# Side-chain swaps in a minibinder against a plant leucine-rich repeat protein

The target was a leucine-rich repeat-containing N-terminal plant-type domain-containing protein from rosids.

Target sequence: MRRCGCSSLHGNRLTGPIPKELGNISTLQELNVEINWLSGPLPAELGSLSQLKKLHLTSNNFTGELPQRFAELTALEELRLSDNQFIGRIPDFIHYLTSLYQLVILGSGLQGPIPSGISLLEKLSDLRISDLNGPESRVPQISNTSIEKLILRSCNLTGELPGYLANMTNLEVL

Starting minibinder: MKYEIDIYPDDDYSMIRIKLDNGRVKHRAVSYDPDTGIVEVLDRATGEWREFDLERDIEELVELFLR

In silico complex, binder last:
């Protein structure tokens, strides 16, 4: 018997940009628009969503850089940006998002290097990044013993396999 | 043309990664049943969900990703 997951992937055929007016919904805790045809840059007004815990944008046609105002999303727990057409770097402001436990950036369009501030995300348990362009860089120092899933594929990383992997006692995926 | 294919499971869906021999990489959120090898993908050209057998239909799946 086949296990059917069709319902989990039936996105709507939403098109066009995310309207900036969604930033006015101050009680919004989850924005999940995955698997649609949304496009254009992300509106900076989404940074006003001070209660936002989940931002799931995977599999759309988003462009542009991640807005600097997203540094204000300090309640954010899950950020998924995979399969988009973003430009620019993974932003340094990621270290302000101290509630993050999941960061997933698989083929997002974003460039490296992976910011050193990821080490400050003490709750981070799921870190998956792949296919970054940009300059060669060293494997980031990730002291987060909370990590259970770690993928760093095709991210232009150089250097030795880090010894801190032995300290990731919760690691279940590598 | 040669393909490298990786599948990353998730609670809500899987991510399939296809790397082409020219270095291009495509990702897509899909439904994947590892017991059958069936991948279900939204066809962006028609708006319909389509099924692919990962072993049999890989070239058709890649064509869909490139649209």
């Amino acid at each position: 018997m086949r296990r059917c997951g069709c319902s989990s992937l039936h996105g709507n055929r939403l098109t066009g940009p995310i309207p900036k007016e969604l930033g006015n919904i101050s009680t919004l805790q989850e924005l999940n628009v995955e698997i649609n045809w949304l496009s254009g840059p992300l509106p900076a007004e989404l940074g006003s969503l001070s209660q936002l815990k989940k931002l799931h944008l995977t599999s759309n046609n988003f462009t542009g850089e991640l807005p600097q105002r997203f540094a204000e999303l300090t309640a954010l727990e899950e950020l998924r940006l995979s399969d988009n057409q973003f430009i620019g770097r993974i932003p340094d402001f990621i270290h302000y998002l101290t509630s993050l436990y999941q960061l997933v950036i698989l083929g997002s369009g974003l460039q490296g290097p992976i910011p050193s501030g990821i080490s400050l995300l003490e709750k981070l348990s799921d870190l998956r990044i792949s296919d970054l362009n940009g300059p060669e860089s060293r494997v980031p120092q990730i002291s987060n013993t909370s990590i259970e899933k770690l993928i760093l594929r095709s991210c232009n990383l150089t250097g030795e396999l880090p010894g801190y992997l032995a300290n990731m006692t919760n690691l279940e995926v590598l | 043309m040669k393909y490298e294919i990786d599948i990353y499971p998730d609670d809500d869906y899987s991510m399939i990664r296809i790397k082409l021999d020219n270095g291009r990489v495509k990702h897509r959120a899909v439904s994947y049943d590892p017991d059958t090898g069936i991948v279900e993908v939204l066809d962006r050209a028609t708006g319909e969900w389509r099924e692919f057998d990962l072993e049999r239909d890989i070239e058709e799946l890649v064509e869909l990703f490139l649209r």

Every structure and every effect on binding described here was computed, not measured.

## Round 1: V25E, S31Y, R44K and A45K

Swapped into the starting design, these four changes boosted predicted binding. On the binder's third strand, S31 had made no lasting contact, whereas Y31 packed against target H10, G11 and I35 and hydrogen-bonded to the first two. In a binder loop, K44 kept the arginine's salt bridge to target D83 and added hydrogen bonds to the backbone of W37, N60 and D83. Its neighbor K45, like the alanine, only grazed target W37.

There were apparent costs. Binder E25 packed against target R153 but put a negative charge beside D131, where valine had rested, and binder D6 and R17 lost salt bridges. No single swap could take the credit, and all four went into the template, the design on which the next swaps were made.

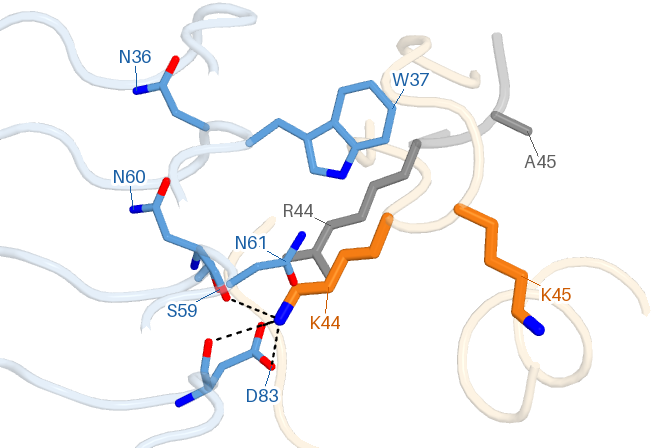
R44K and A45K near target W37, N60 and D83, with old side chains in gray, new ones in orange and target residues in blue. The close-ups each come from a single predicted structure, whose polar contacts are dashed; the text counts only contacts that most of the models share.

## Round 2: G47F

In this model, G47F appeared to leave the binder worse at binding. Binder G47, on the fifth strand, had hydrogen-bonded through its backbone to target R13. With phenylalanine, no reliable complex emerged, perhaps because the ring crowded that close approach. Glycine stayed.

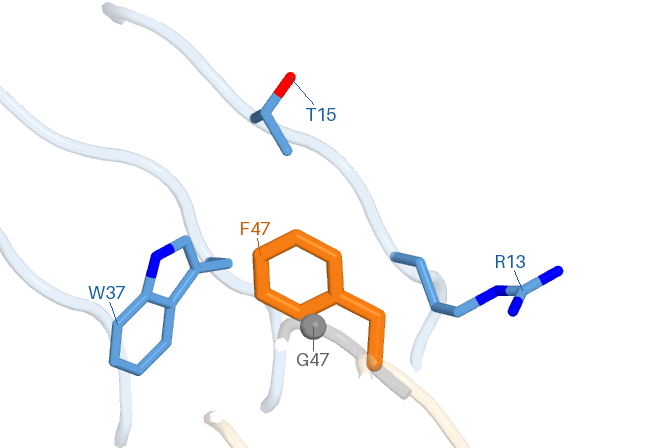
G47F near target R13, T15 and W37.

## Round 3: R17I, E25L, V30I and E48Q

With these four swaps, the template remained the better predicted binder. Binder R17 and E25 had sat near like charges, target R153 and D131 respectively, while V30 and E48 had only brushed the target. Removing like charges might have seemed helpful, but the variant could not be placed with confidence, and the cause could not be pinned on one swap.

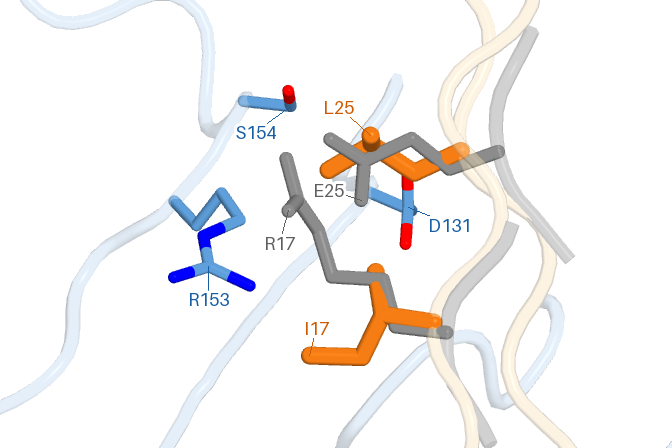
E25L and R17I near target D131, R153 and S154.

## Round 4: G47L

The G47L mutation compromised predicted affinity. Binder G47's backbone bond to target R13 gave way to an uncertain binding mode. Leucine fared poorly just as phenylalanine had, suggesting that the trouble was not specific to a ring. The template was unchanged.

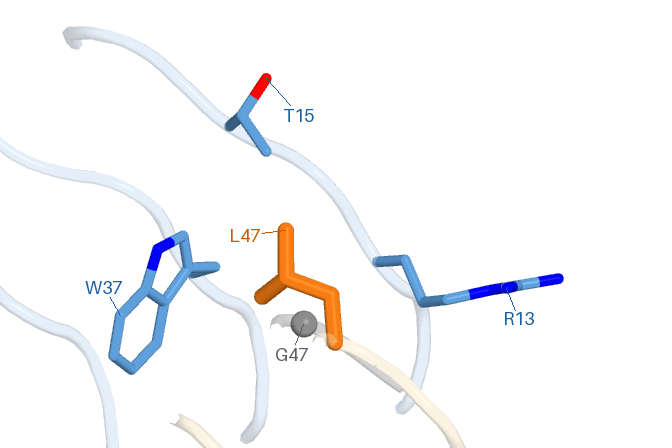
G47L near target R13, T15 and W37.

## Round 5: D12Y

The takeaway for D12Y was that predicted binding improved. In a binder loop, D12 had scarcely reached target H10. Tyrosine packed against H10 and N32 and hydrogen-bonded to N32 and E34, probably because it offered both a longer reach and a hydroxyl that could donate to an acid. Binder Y13 lost its hydrogen bond to target E34, and binder G47 its bond to target R13, yet Y12 joined the template.

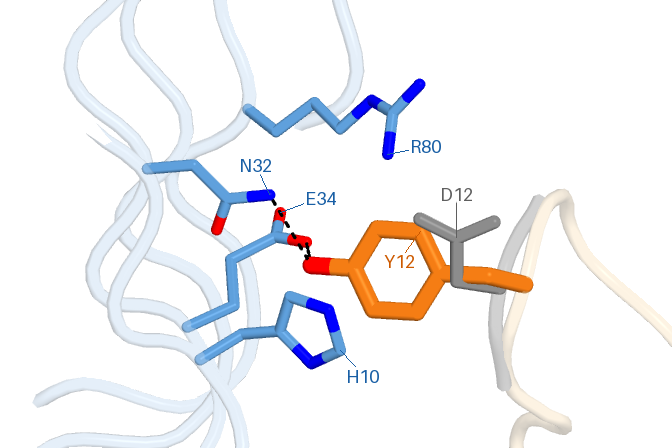
D12Y near target H10, N32 and E34.

## Round 6: A29S

Put into the template, A29S severely impaired predicted binding. Binder A29, on the third strand, had packed against target I35 and made a backbone hydrogen bond to S59. Serine gave no trustworthy arrangement, possibly because its hydroxyl was poorly suited to a snug, nonpolar contact. Alanine was kept.

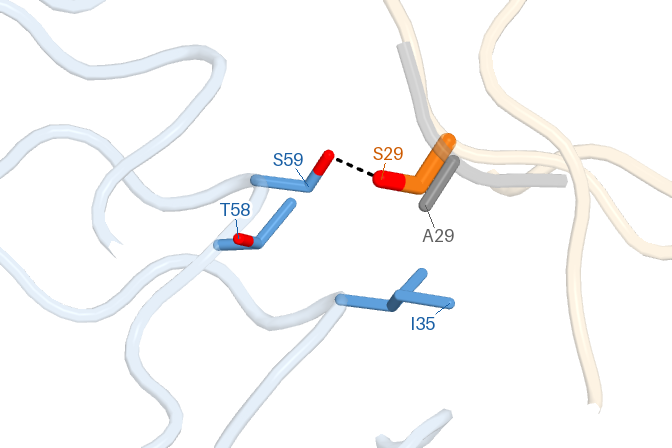
A29S near target I35, T58 and S59.

## Round 7: A29G

In the model, A29G left the binder worse at binding, though less drastically than serine. Glycine preserved the backbone bond to target S59 but lost the packing against I35. That implied that alanine's lone methyl group did useful work, and it remained in the template.

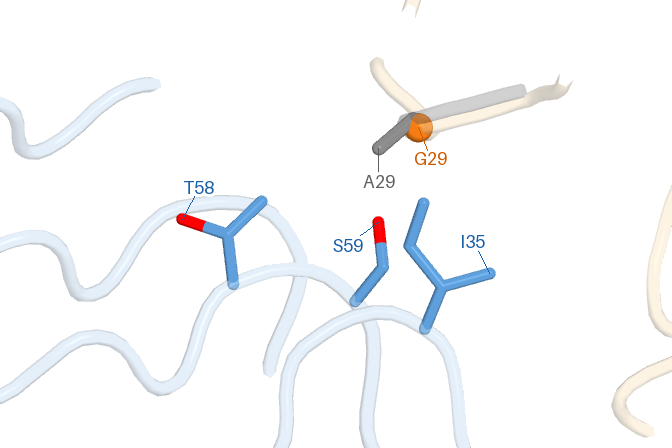
A29G near target I35, T58 and S59.

## Round 8: R17A, E25K, A29L and K44L

Against this combination, the template was by far the better predicted binder. The swaps replaced binder R17 and E25, both packed against target R153, enlarged binder A29 beside target I35, and removed the charge that binder K44 had paired with target D83. No dependable complex resulted. Crowding at position 29 and the lost salt bridge were both plausible causes.

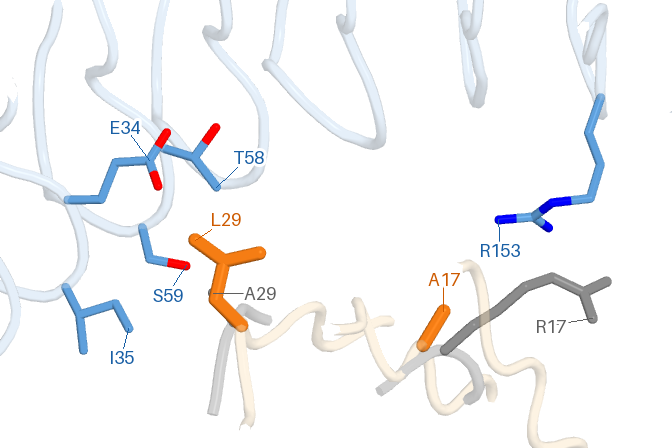
A29L and R17A near target I35, S59 and R153.

## Round 9: Y13L, R28L, A29Q and Y31N

These mutations sharply compromised predicted affinity and were discarded. Binder Y13 had packed against target E34 and I35, R28 against D83, A29 against I35, and Y31 against H10, G11 and I35. The variant's position on the target was uncertain. Three of the swaps disturbed the cluster around target I35, a likely explanation, although none was isolated here.

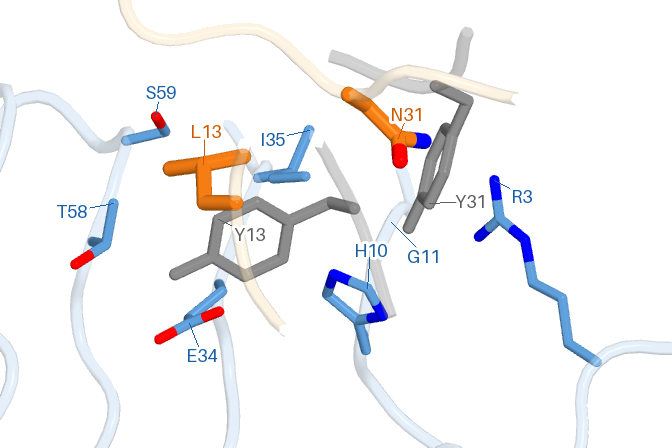
Y13L and Y31N near target H10, G11, E34 and I35.

## Round 10: A29W

For A29W, the takeaway was that predicted binding deteriorated badly. Tryptophan yielded no credible complex to replace binder A29's contacts with target I35 and S59. Read alongside serine and glycine, this suggested a site that needed a little nonpolar bulk and had room for no more. Alanine stayed.

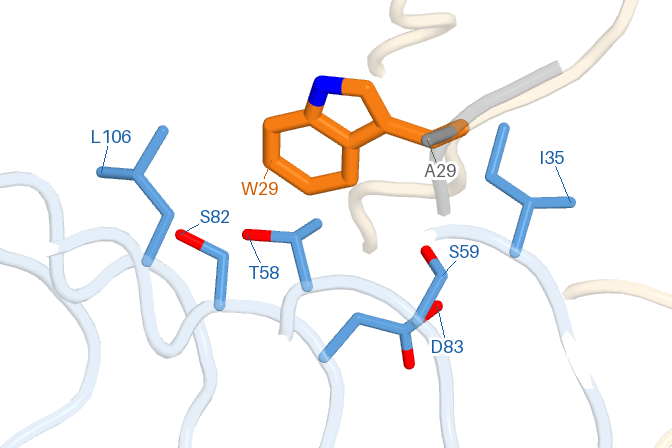
A29W near target I35, T58, S59 and L106.

## Round 11: G47S

Swapped into the template, G47S greatly impaired predicted binding and was dropped. Binder G47 had by then only skimmed target R13 and W37, and serine actually restored the backbone bond to R13, so the contacts did not explain the result. Since all three replacements had done worse, the binder may have needed glycine's backbone freedom or its lack of a side chain.

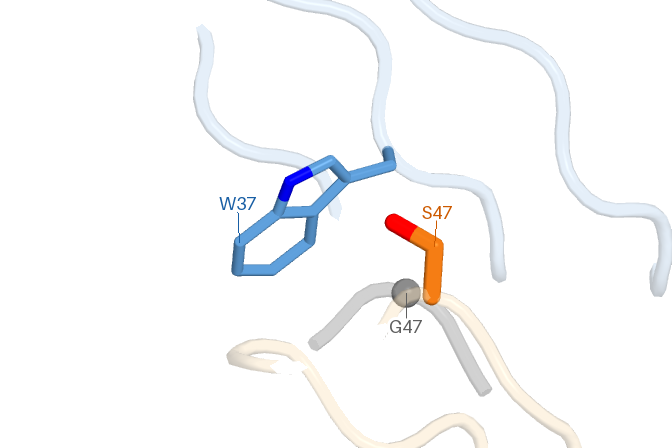
G47S near target W37.

## Round 12: Y13R

In this model, Y13R appeared to make the binder better at binding. On the binder's second strand, Y13 had packed against target E34 and I35. Arginine traded that packing for a salt bridge with E34, which evidently outweighed the nearby positive charge of target R80. Binder G47 also regained its backbone bond to the target's own R13. The swap was carried forward.

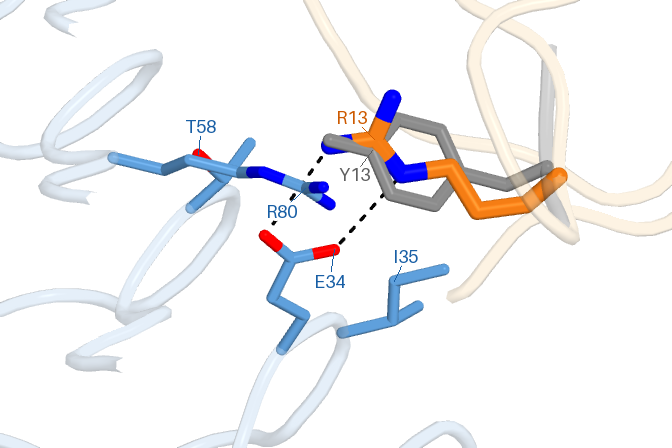
Y13R near target E34, I35 and R80.

## Round 13: D35E

With D35E, the template was roughly matched as a predicted binder. Neither acid at this binder loop position made lasting contact with the target, so an extra methylene presumably had little to offer. Binder G47's backbone bond disappeared without evident cost. The template kept aspartate.

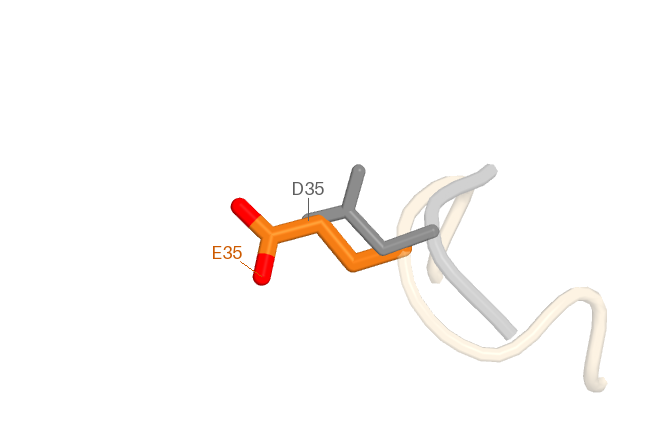
D35E, with no target residue close enough to be drawn.

## Round 14: Y12L, H27F, A29L and E40A

These four mutations heavily compromised predicted affinity, leaving no reliable complex and the template unchanged. Binder Y12 had hydrogen-bonded to target N32 and E34, and binder H27 to S130 and D131, bonds that leucine and phenylalanine side chains could not make. Binder A29 was again enlarged beside target I35, while binder E40 had been peripheral. Any of the first three swaps might have been responsible.

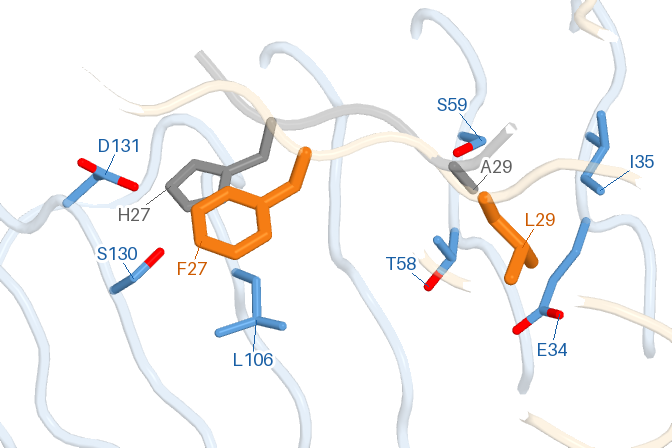
H27F and A29L near target I35, S59, S130 and D131.

## Round 15: S14Y, H27Y, L42M and L66F

The takeaway for this set was that predicted binding improved. On the binder's third strand, H27 had packed against target L106 and hydrogen-bonded to S130 and D131. Y27 packed against L106 and S130 and bonded to R153 instead. On the fourth strand, M42 kept leucine's contact with target N36 and exchanged I35 for target R13.

Binder positions 14 and 66 made no persistent target contact before or after, and binder E25 lost a salt bridge to target R153. Positions 27 and 42 were the likelier sources of the gain, but neither swap was tested alone. All four entered the template.

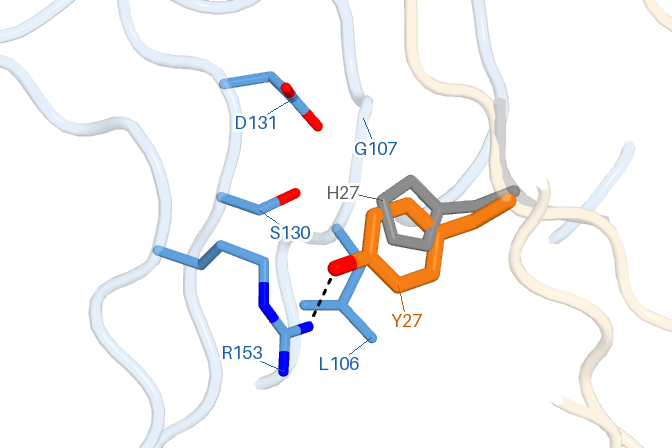
H27Y near target L106, S130, D131 and R153.

## Round 16: Y12Q

Introduced into the template, Y12Q strongly impaired predicted binding. Binder Y12 had packed against target H10 and hydrogen-bonded to N32 and E34, whereas glutamine held on to none of them. As with the original aspartate, polarity alone seemed insufficient without the ring's reach and surface. Tyrosine stayed.

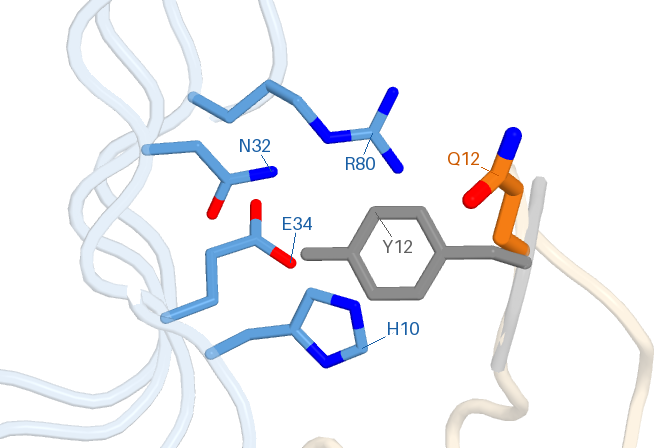
Y12Q near target H10, N32 and E34.

## The final design

The best design was the template from round 15, which had a confidently modelled interface and was predicted to bind far better than the start.

Final sequence: MKYEIDIYPDDYRYMIRIKLDNGREKYRAVYYDPDTGIVEVMDKKTGEWREFDLERDIEELVELFFR

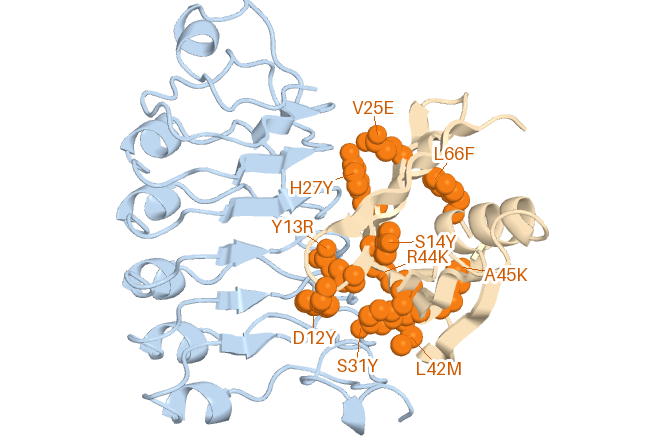
The final complex, with the target in pale blue, the binder in pale orange and side chains that differ from the start as orange spheres.

## What the target wanted from a binder

The predictions favored tyrosine at binder position 12, against target H10, N32 and E34, and arginine at 13, paired with E34. They also favored alanine at 29, fitted against target I35, and glycine at 47. Single swaps supported each of these choices.

Other preferences rested on grouped swaps and modelled contacts. Binder Y31 and W49 covered target G11 and I35, Y27 spanned target L106, S130 and R153, and M42 lay against target R13 and N36. Charges were complementary where binder R28 and K44 met target D83, and where binder D10 and D11 met target R128 and R80.

The changes to avoid, according to the predictions, were adding a side chain at binder position 47, making position 29 larger, smaller or polar, and exchanging the ring at 12 for a smaller polar group.